The target is the DUF2171 domain-containing protein from Planctomycetales, shown here as a sequence that may be one domain of it: MSEPATNAHSIQGLVGDEVVIDMGTPFVAIGTLIDVRDDYLVLEAADLHDLRDTATTREKYVLDSHNHGVRPNRRQVWISRDQTVAVSRLADVVRD
The starting design is a minibinder of 84 residues: SEEEREEIAEQLAKILFNRLKNEYSLEELEGISEEEVAEVLKSFGSSVFSYFKAFFEEGEEEKVSSGLLKLVLKKLKKYIKENQ

Predicted complex (target, then binder):
């Protein structure tokens, strides 16, 4: 067999971490990544945030969540991979 | 393989930690048992753990083999200690 793929080189390696999902819509989601499927990312204890409904910016919302933790509004949510622009660890958010 | 088992156990421990810290204090978590870990893992349901099912005993997808369960608990306790 060829070398096995490791999770360190794919989104699968983020399973278990709190992640920020930047979407191609006005939504951002932050929660624990618990499953990676071909067409969905599954988050638990997630906040699905609509940037149109607040005065805050995407970056301020993400920084606040990094500093203070996630305040979930969804026990579980399935995010379409087609709507996903970027996935990153919440712990890796860079401060200004 | 053994590398895959370690990685899966690591991922499960992270999932458990993030779930349990919402329900329990870190002091309460320090005493968590294998039986309690198994109950929490079962509560996630088999449909969410589809890629984990190769590590469960044949016939019951929510069950976690004894060896994997011990490894998950070991890693969970490490996370609890490191995140206090």
């Amino acid at each position: 067999m060829s070398e096995p793929a490791t999770n360190a080189h794919s989104i699968q390696g983020l399973v278990g971490d709190e992640v920020v999902i930047d979407m191609g819509t006005p939504f951002v989601a932050i929660g624990t990544l618990i499953d990676v499927r071909d067409d969905y990312l599954v988050l638990e204890a997630a906040d699905l945030h609509d940037l149109r409904d607040t005065a805050t910016t995407r970056e301020k919302y993400v920084l606040d969540s990094h500093n203070h933790g996630v305040r979930p509004n969804r026990r579980q949510v399935w995010i379409s991979r087609d709507q996903t622009v970027a996935v990153s660890r919440l712990a890796d958010v860079v401060r200004d | 393989s053994e590398e895959e088992r370690e990685e899966i156990a690591e991922q499960l421990a992270k999932i458990l930690f993030n779930r349990l810290k919402n329900e329990y204090s870190l002091e309460e978590l320090e005493g968590i048992s294998e039986e309690e870990v198994a109950e929490v893992l079962k509560s996630f349901g088999s449909s969410v753990f589809s890629y984990f099912k190769a590590f469960f005993e044949e016939g019951e997808e929510e069950k976690v083999s004894s060896g994997l369960l011990k490894l998950v608990l070991k890693k969970l306790k490490k996370y609890i200690k490191e995140n206090q």

Nothing here has been tested at the bench: the structures are modelled, and every effect on binding is a model's prediction.

Trial 1 makes two replacements in the starting design, the first template. For binding to the target, lysine 14 to tyrosine together with phenylalanine 44 to glutamate is predicted to be harmful, so the template stays as it is. In the template, Lys14 on the binder's first helix lies against target Gly16 and forms a salt bridge with target Asp17, while Phe44 on the third helix rests against target Glu44. The variant has no reliable modelled placement, so its new contacts cannot be read. Charge is a likely reason: tyrosine cannot replace the salt bridge, and a glutamate at 44 would face another acid.

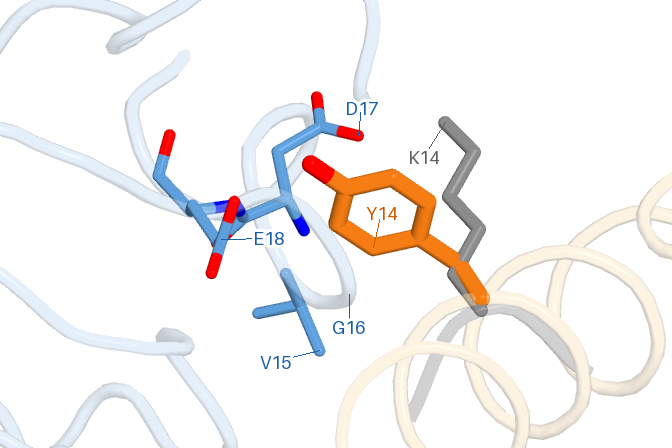
Lysine 14 to tyrosine, laid onto the earlier design's pose, with the old side chain gray, the new one orange and target Val15, Gly16, Asp17 and Glu18 blue. Only one of the repeated predictions is pictured each time, with dashes for its possible hydrogen bonds; the description keeps to bonds found in a majority of the models.

Trial 2 combines lysine 14 to histidine, arginine 19 to tyrosine and tyrosine 51 to lysine. Together they seem to diminish predicted affinity, and none is kept. Two salt bridges are at stake on the binder's first helix, Lys14 with target Asp17 and Arg19 with target Glu44. On the fourth helix, Tyr51 hydrogen-bonds to target Gln12 and lies against it. The model finds no dependable pose for the variant. The weakened charge pairing probably matters, since tyrosine is neutral and histidine is mostly so at neutral pH, but the trial cannot divide the blame among three replacements.

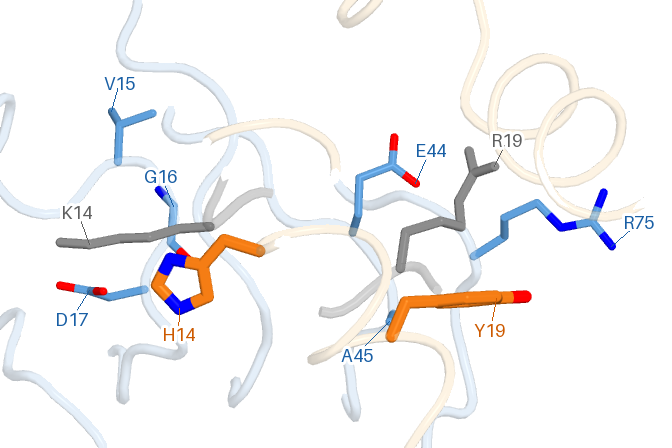
Lysine 14 to histidine and arginine 19 to tyrosine, with target Val15, Gly16, Asp17, Glu44, Ala45 and Arg75.

Trial 3 pairs arginine 19 to glutamine with serine 47 to phenylalanine. The double mutation compromises predicted affinity for the target, and the template is unchanged. Arg19 again gives up its salt bridge with target Glu44; glutamine is polar but carries no charge, which may be why it falls short. Ser47, in the loop before the fourth helix, makes only slight contact with target Asp35 and Arg37, and phenylalanine puts a large aromatic ring there. With no trustworthy pose for the variant, the share of each replacement stays unknown.

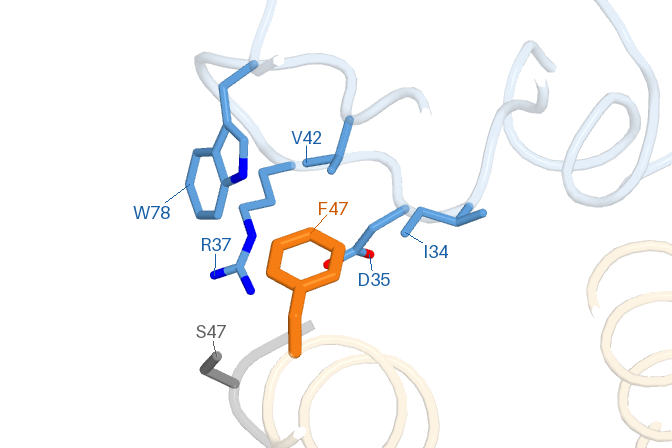
Serine 47 to phenylalanine, laid onto the earlier design's pose, with target Ile34, Asp35, Arg37, Val42 and Trp78.

Trial 4 changes asparagine 18 to phenylalanine and valine 48 to tyrosine. For binding to the target, the pair is predicted to be harmful, and the template holds. Asn18, on the binder's first helix, hydrogen-bonds to the backbone of target Gly16 and lies against target Thr32. Val48, in a loop, rests against target Ile34. The variant's placement is too uncertain to show what takes over these contacts. One plausible cause is that phenylalanine's side chain cannot make the hydrogen bond that asparagine makes.

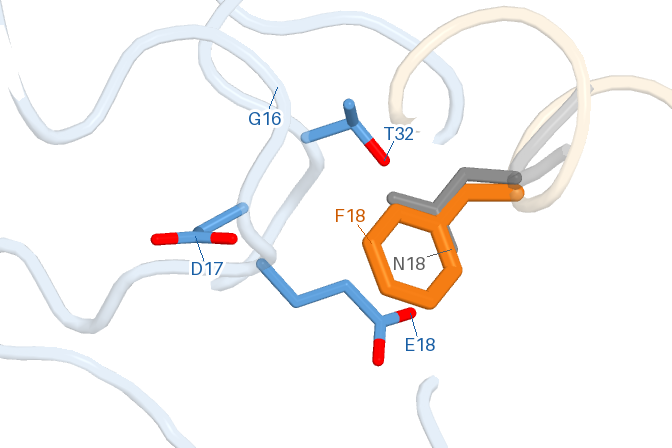
Asparagine 18 to phenylalanine, laid onto the earlier design's pose, with target Gly16, Asp17, Glu18 and Thr32.

Trial 5 carries glutamine 11 to arginine and asparagine 18 to glutamate. These replacements seem to diminish predicted affinity, and neither is carried forward. Both positions are on the binder's first helix. Gln11 hydrogen-bonds to the backbone of target Gln12 and lies against target Val15; Asn18 holds the backbone of target Gly16 and touches target Thr32. The variant again lacks a settled pose. A glutamate at 18 brings negative charge close to a stretch where the target has two acids, Asp17 and Glu18, which may well count against it.

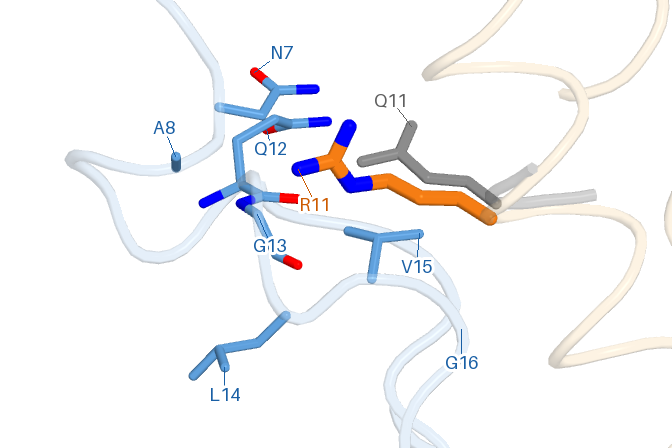
Glutamine 11 to arginine, laid onto the earlier design's pose, with target Asn7, Ala8, Gln12, Gly13, Leu14, Val15 and Gly16.

Trial 6 brings together asparagine 22 to leucine, valine 48 to alanine and lysine 78 to glutamate. The triple mutation boosts predicted affinity for the target and becomes the new template. On the first helix, Asn22 only grazes target Ala45, whereas Leu22 lies against target Pro72, a sensible match of nonpolar groups. In the loop, Ala48 trades valine's firm contact with target Ile34 for light touches on Ile34, Asp35, Arg37, Val42 and Gln76. Residue 78 has no lasting contact with the target before or after. Elsewhere, the backbones of the binder's Ser50 and Tyr51 gain hydrogen bonds to target Asp35, while Tyr51 loses its hydrogen bond to target Gln12. The gain belongs to the set, not to any one member.

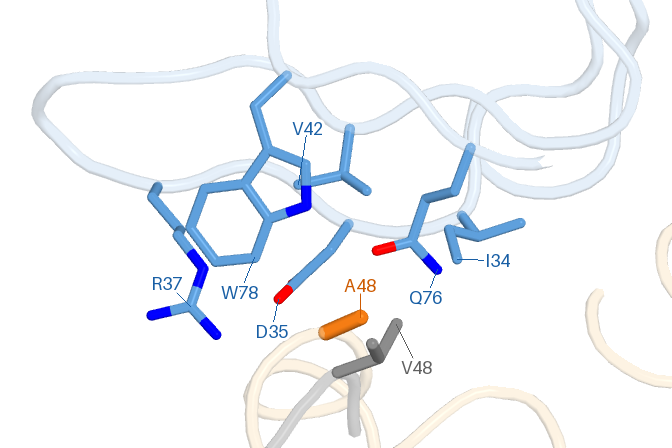
Valine 48 to alanine, with target Ile34, Asp35, Arg37, Val42, Gln76 and Trp78.

Trial 7 applies glutamate 4 to serine and alanine 48 to glutamate. For binding to the target, this pair is predicted to be very harmful, and the template remains. Glu4, on the first helix, has no lasting contact with the target, so the model offers no interface reason for that replacement to matter. Ala48 sits lightly among target Ile34, Asp35, Arg37, Val42 and Gln76. A longer, charged side chain may fit badly where a small nonpolar one was tolerated, though the variant's pose is too unsure to confirm it.

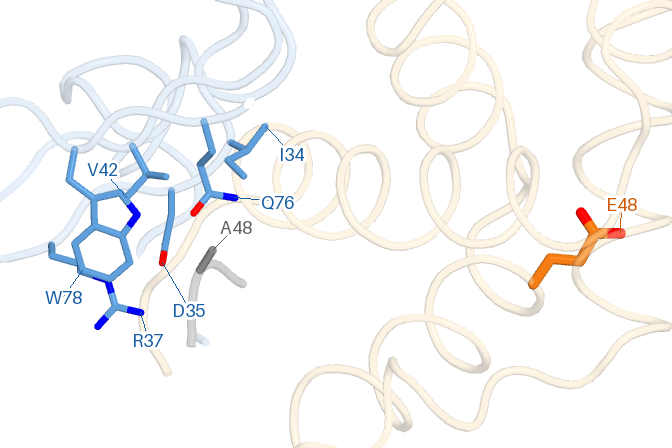
Alanine 48 to glutamate, laid onto the earlier design's pose, with target Ile34, Asp35, Arg37, Val42, Gln76 and Trp78.

Trial 8 makes two replacements near the start of the first helix, glutamate 3 to phenylalanine and glutamate 7 to lysine. Together they seem to enhance predicted affinity, and both enter the template. The contacts do not explain it. Residue 3 has no lasting contact with the target as glutamate or as phenylalanine, and Glu7, which grazes target Asn7 in this template, gives up even that when it becomes lysine.

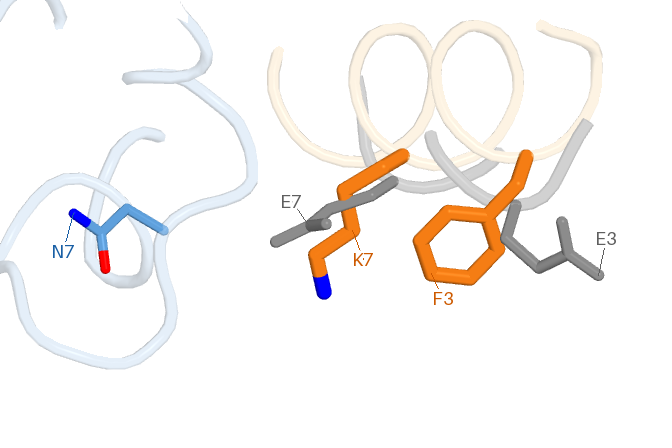
Glutamate 7 to lysine and glutamate 3 to phenylalanine, with target Asn7.

Trial 9 tests leucine 22 to asparagine, alanine 48 to valine and valine 72 to isoleucine. The triple mutation compromises predicted affinity for the target, and the template is retained. The first two replacements restore the residues of the starting design. Asn22 loses the contact that Leu22 makes with target Pro72, which probably costs something, as a polar side chain is a poorer partner for proline. Val48 now lies against target Glu44, but in a different overall pose, so the comparison is loose. Residue 72, on the last helix, has no lasting contact with the target either way.

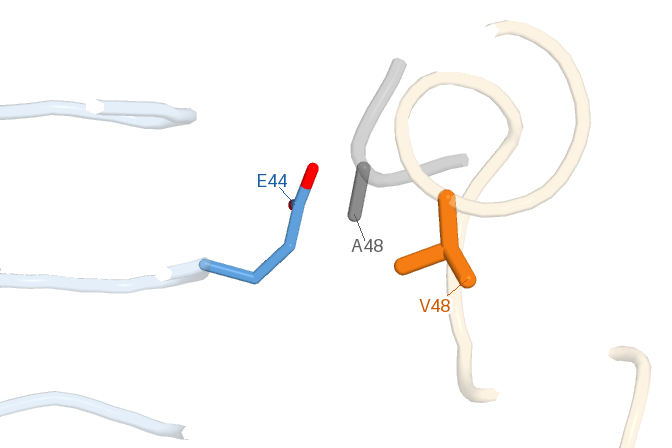
Alanine 48 to valine, the old binder laid onto the new pose, with target Glu44.

Trial 10 joins isoleucine 15 to leucine with tyrosine 51 to aspartate. For binding to the target, the pair is predicted to be harmful, and the template does not change. Leu15, on the first helix, still lies against target Gly16 and Ile34 and adds Val15, but loses Thr32. Asp51 keeps none of Tyr51's contacts with target Gln12 and Val15, plausibly because a small acid suits a nonpolar valine poorly. The pose also shifts: the binder's Leu22 leaves target Pro72, Phe44 leaves target Glu44, and Lys14 comes near target Arg89, a like charge.

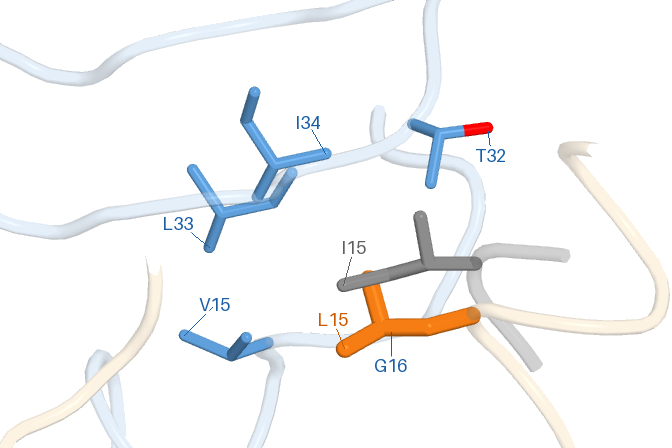
Isoleucine 15 to leucine, with target Val15, Gly16, Thr32, Leu33 and Ile34.

Trial 11 combines asparagine 18 to leucine, phenylalanine 44 to isoleucine and serine 50 to aspartate. The three seem to diminish predicted affinity by a large margin, and all are dropped. In the template, Asn18 hydrogen-bonds to the backbone of target Gly16 and lies against target Glu18 and Thr32; Phe44 rests against target Glu44; Ser50, on the fourth helix, hydrogen-bonds to target Asp35, partly through its own backbone. The variant cannot be placed with confidence. An aspartate at 50 would set acid against acid, a probable but unisolated part of the loss.

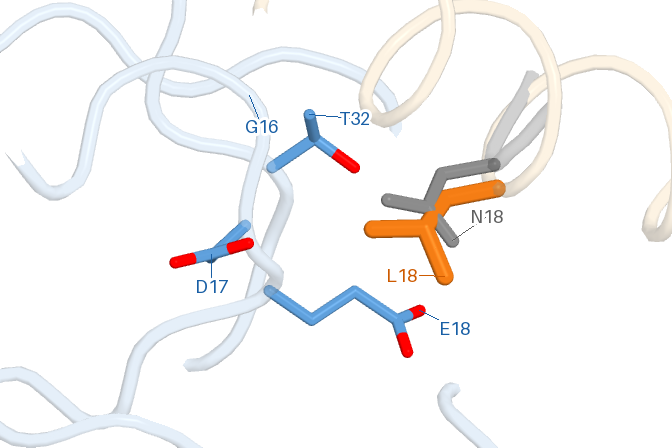
Asparagine 18 to leucine, laid onto the earlier design's pose, with target Gly16, Asp17, Glu18 and Thr32.

Trial 12 uses glutamate 4 to threonine and, once more, asparagine 18 to leucine. The double mutation severely compromises predicted affinity for the target, and the template stands. Glu4 has no lasting contact with the target. Asn18 has the same contacts as before, with target Gly16, Glu18 and Thr32, and leucine's side chain cannot hydrogen-bond to the Gly16 backbone. That is the likelier source of the damage, though the uncertain pose and the second replacement leave room for doubt.

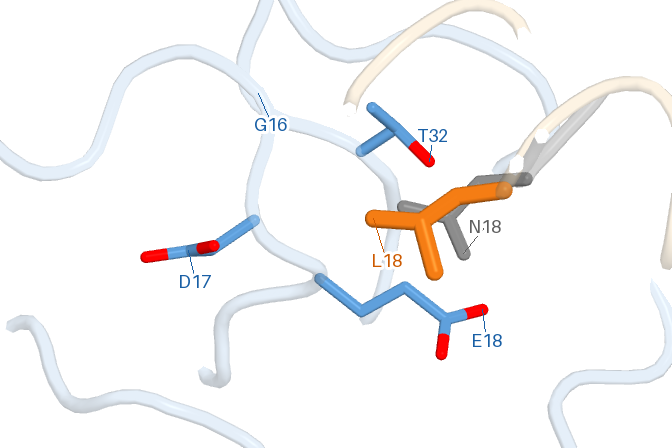
Asparagine 18 to leucine in the second pairing, laid onto the earlier design's pose, with target Gly16, Asp17, Glu18 and Thr32.

Trial 13 alters two neighbors, phenylalanine 49 to asparagine and serine 50 to tyrosine. For binding to the target, they are predicted to be harmful, and the template is kept. Phe49, in the loop, only skims target Asp35, and Asn49 does not reach the target at all. The larger change is at 50, where serine's hydrogen bonds to target Asp35 disappear and tyrosine merely brushes target Arg37. Tyrosine's bulk may be what prevents the closer approach that serine allows.

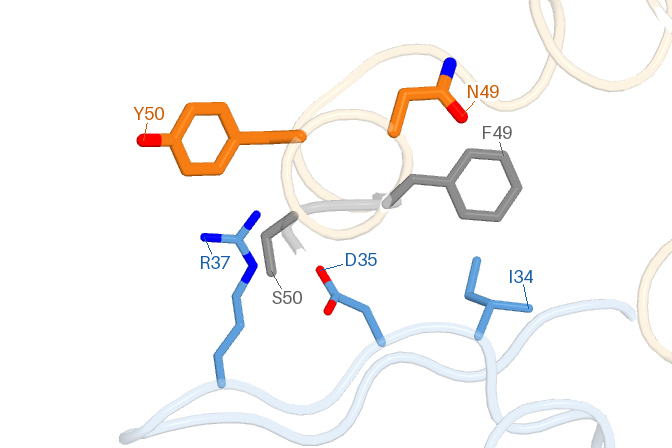
Serine 50 to tyrosine and phenylalanine 49 to asparagine, with target Ile34, Asp35 and Arg37.

Trial 14 introduces glutamate 36 to threonine, phenylalanine 49 to glycine and tyrosine 51 to valine. Together they seem to enhance predicted affinity, and the set becomes the template. Val51 gives up target Gln12 but still lies against target Val15, a natural pairing of nonpolar side chains. Gly49 lightly touches target Ile34, Asp35 and Arg37, and the backbone of the neighboring Ala48 gains a hydrogen bond to Arg37. Ser50 loses one hydrogen bond to target Asp35 but keeps the one from its backbone. Residue 36, on the third helix, has no lasting contact with the target. No replacement can be credited alone.

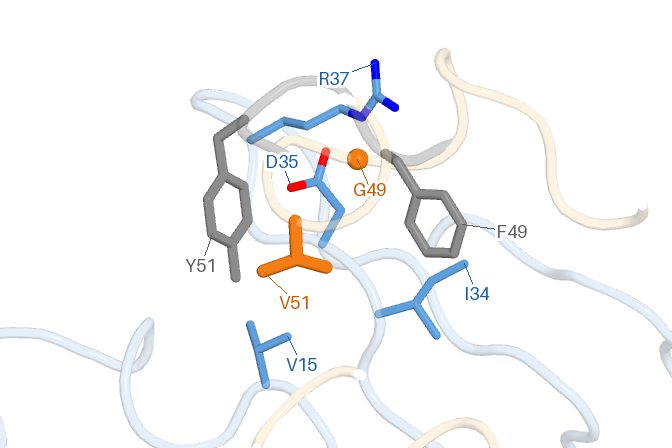
Tyrosine 51 to valine and phenylalanine 49 to glycine, the old binder laid onto the new pose, with target Val15, Ile34, Asp35 and Arg37.

Trial 15 replaces two first-helix residues, glutamine 11 to tryptophan and lysine 14 to histidine. The double mutation is expected to compromise affinity for the target badly, and the template is untouched. Gln11 hydrogen-bonds to the backbone of target Gln12 and Val15 and lies against Val15, while Lys14 keeps its salt bridge with target Asp17. The variant has no dependable pose. Tryptophan is much larger than glutamine and may not fit in its place, but the histidine could be equally to blame.

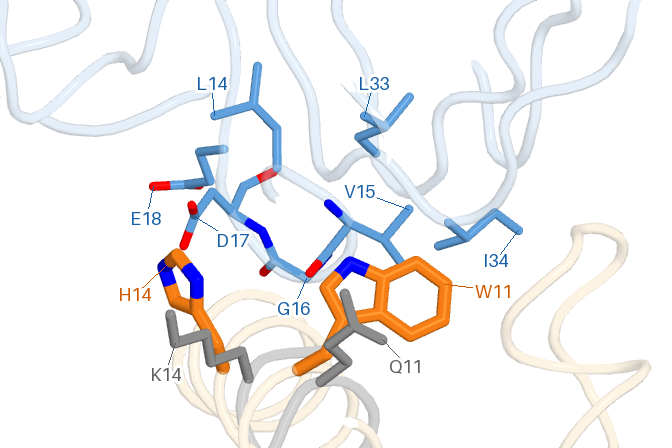
Glutamine 11 to tryptophan and lysine 14 to histidine, laid onto the earlier design's pose, with target Leu14, Val15, Gly16, Asp17, Glu18, Leu33 and Ile34.

Trial 16 makes glutamate 23 to lysine, on the first helix, and glycine 59 to alanine, in a loop. For binding to the target, the pair is predicted to be beneficial, and both replacements are adopted. Neither position has lasting contact with the target before or after, and the only recorded change at the interface is a loss, the hydrogen bond from the backbone of the binder's Ala48 to target Arg37. The contacts therefore give no reason for the gain.

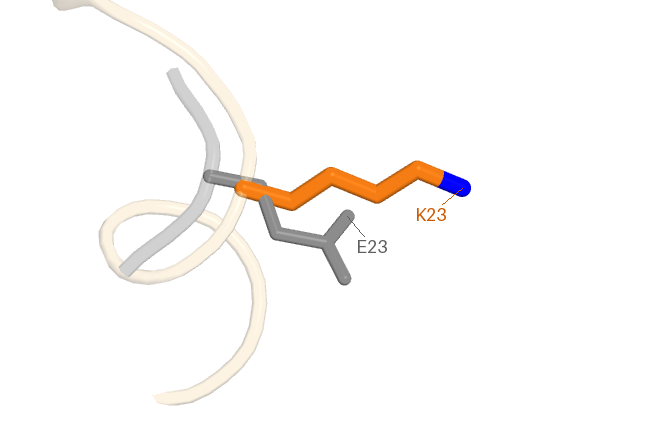
Glutamate 23 to lysine, with no target residue close enough to be drawn.

The best design overall is the template as it stands after trial 16, combining the replacements of trials 6, 8, 14 and 16. It is predicted to bind far better than the starting design, in a pose the model holds with confidence: SEFEREKIAEQLAKILFNRLKLKYSLEELEGISEETVAEVLKSFGSSAGSVFKAFFEEAEEEKVSSGLLKLVLKKLKEYIKENQ

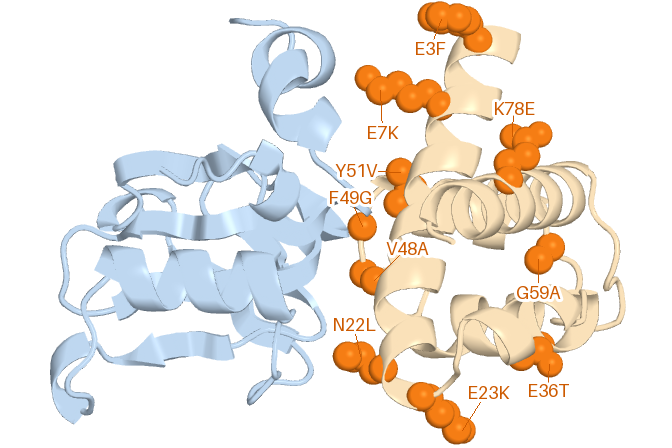
The whole final complex, with the target pale blue, the binder pale orange and the side chains that differ from the start shown as orange spheres.

The predictions favor a binder whose first helix carries most of the interface. Position 18 favors asparagine, which reaches the backbone of target Gly16; phenylalanine, glutamate and leucine all appear only in losing sets. Position 11 favors glutamine, with arginine and tryptophan faring worse in company. Positions 14 and 19 favor long, positively charged side chains facing target Asp17 and Glu44, and Lys21, never varied, pairs with target Glu18. Isoleucine at 15 and leucine at 22 supply nonpolar contact, the latter against target Pro72.

Beyond that helix, the predictions favor phenylalanine at 44, a small residue such as alanine at 48, serine at 50 with its backbone near target Asp35, and valine at 51 against target Val15. What to avoid is added negative charge near the target's acids, bulk at 48 and 50, and charged side chains at 51. Since every trial changed at least two positions, these are leanings, not isolated effects. Some gains came with replacements that do not touch the target, and the contacts leave those unexplained.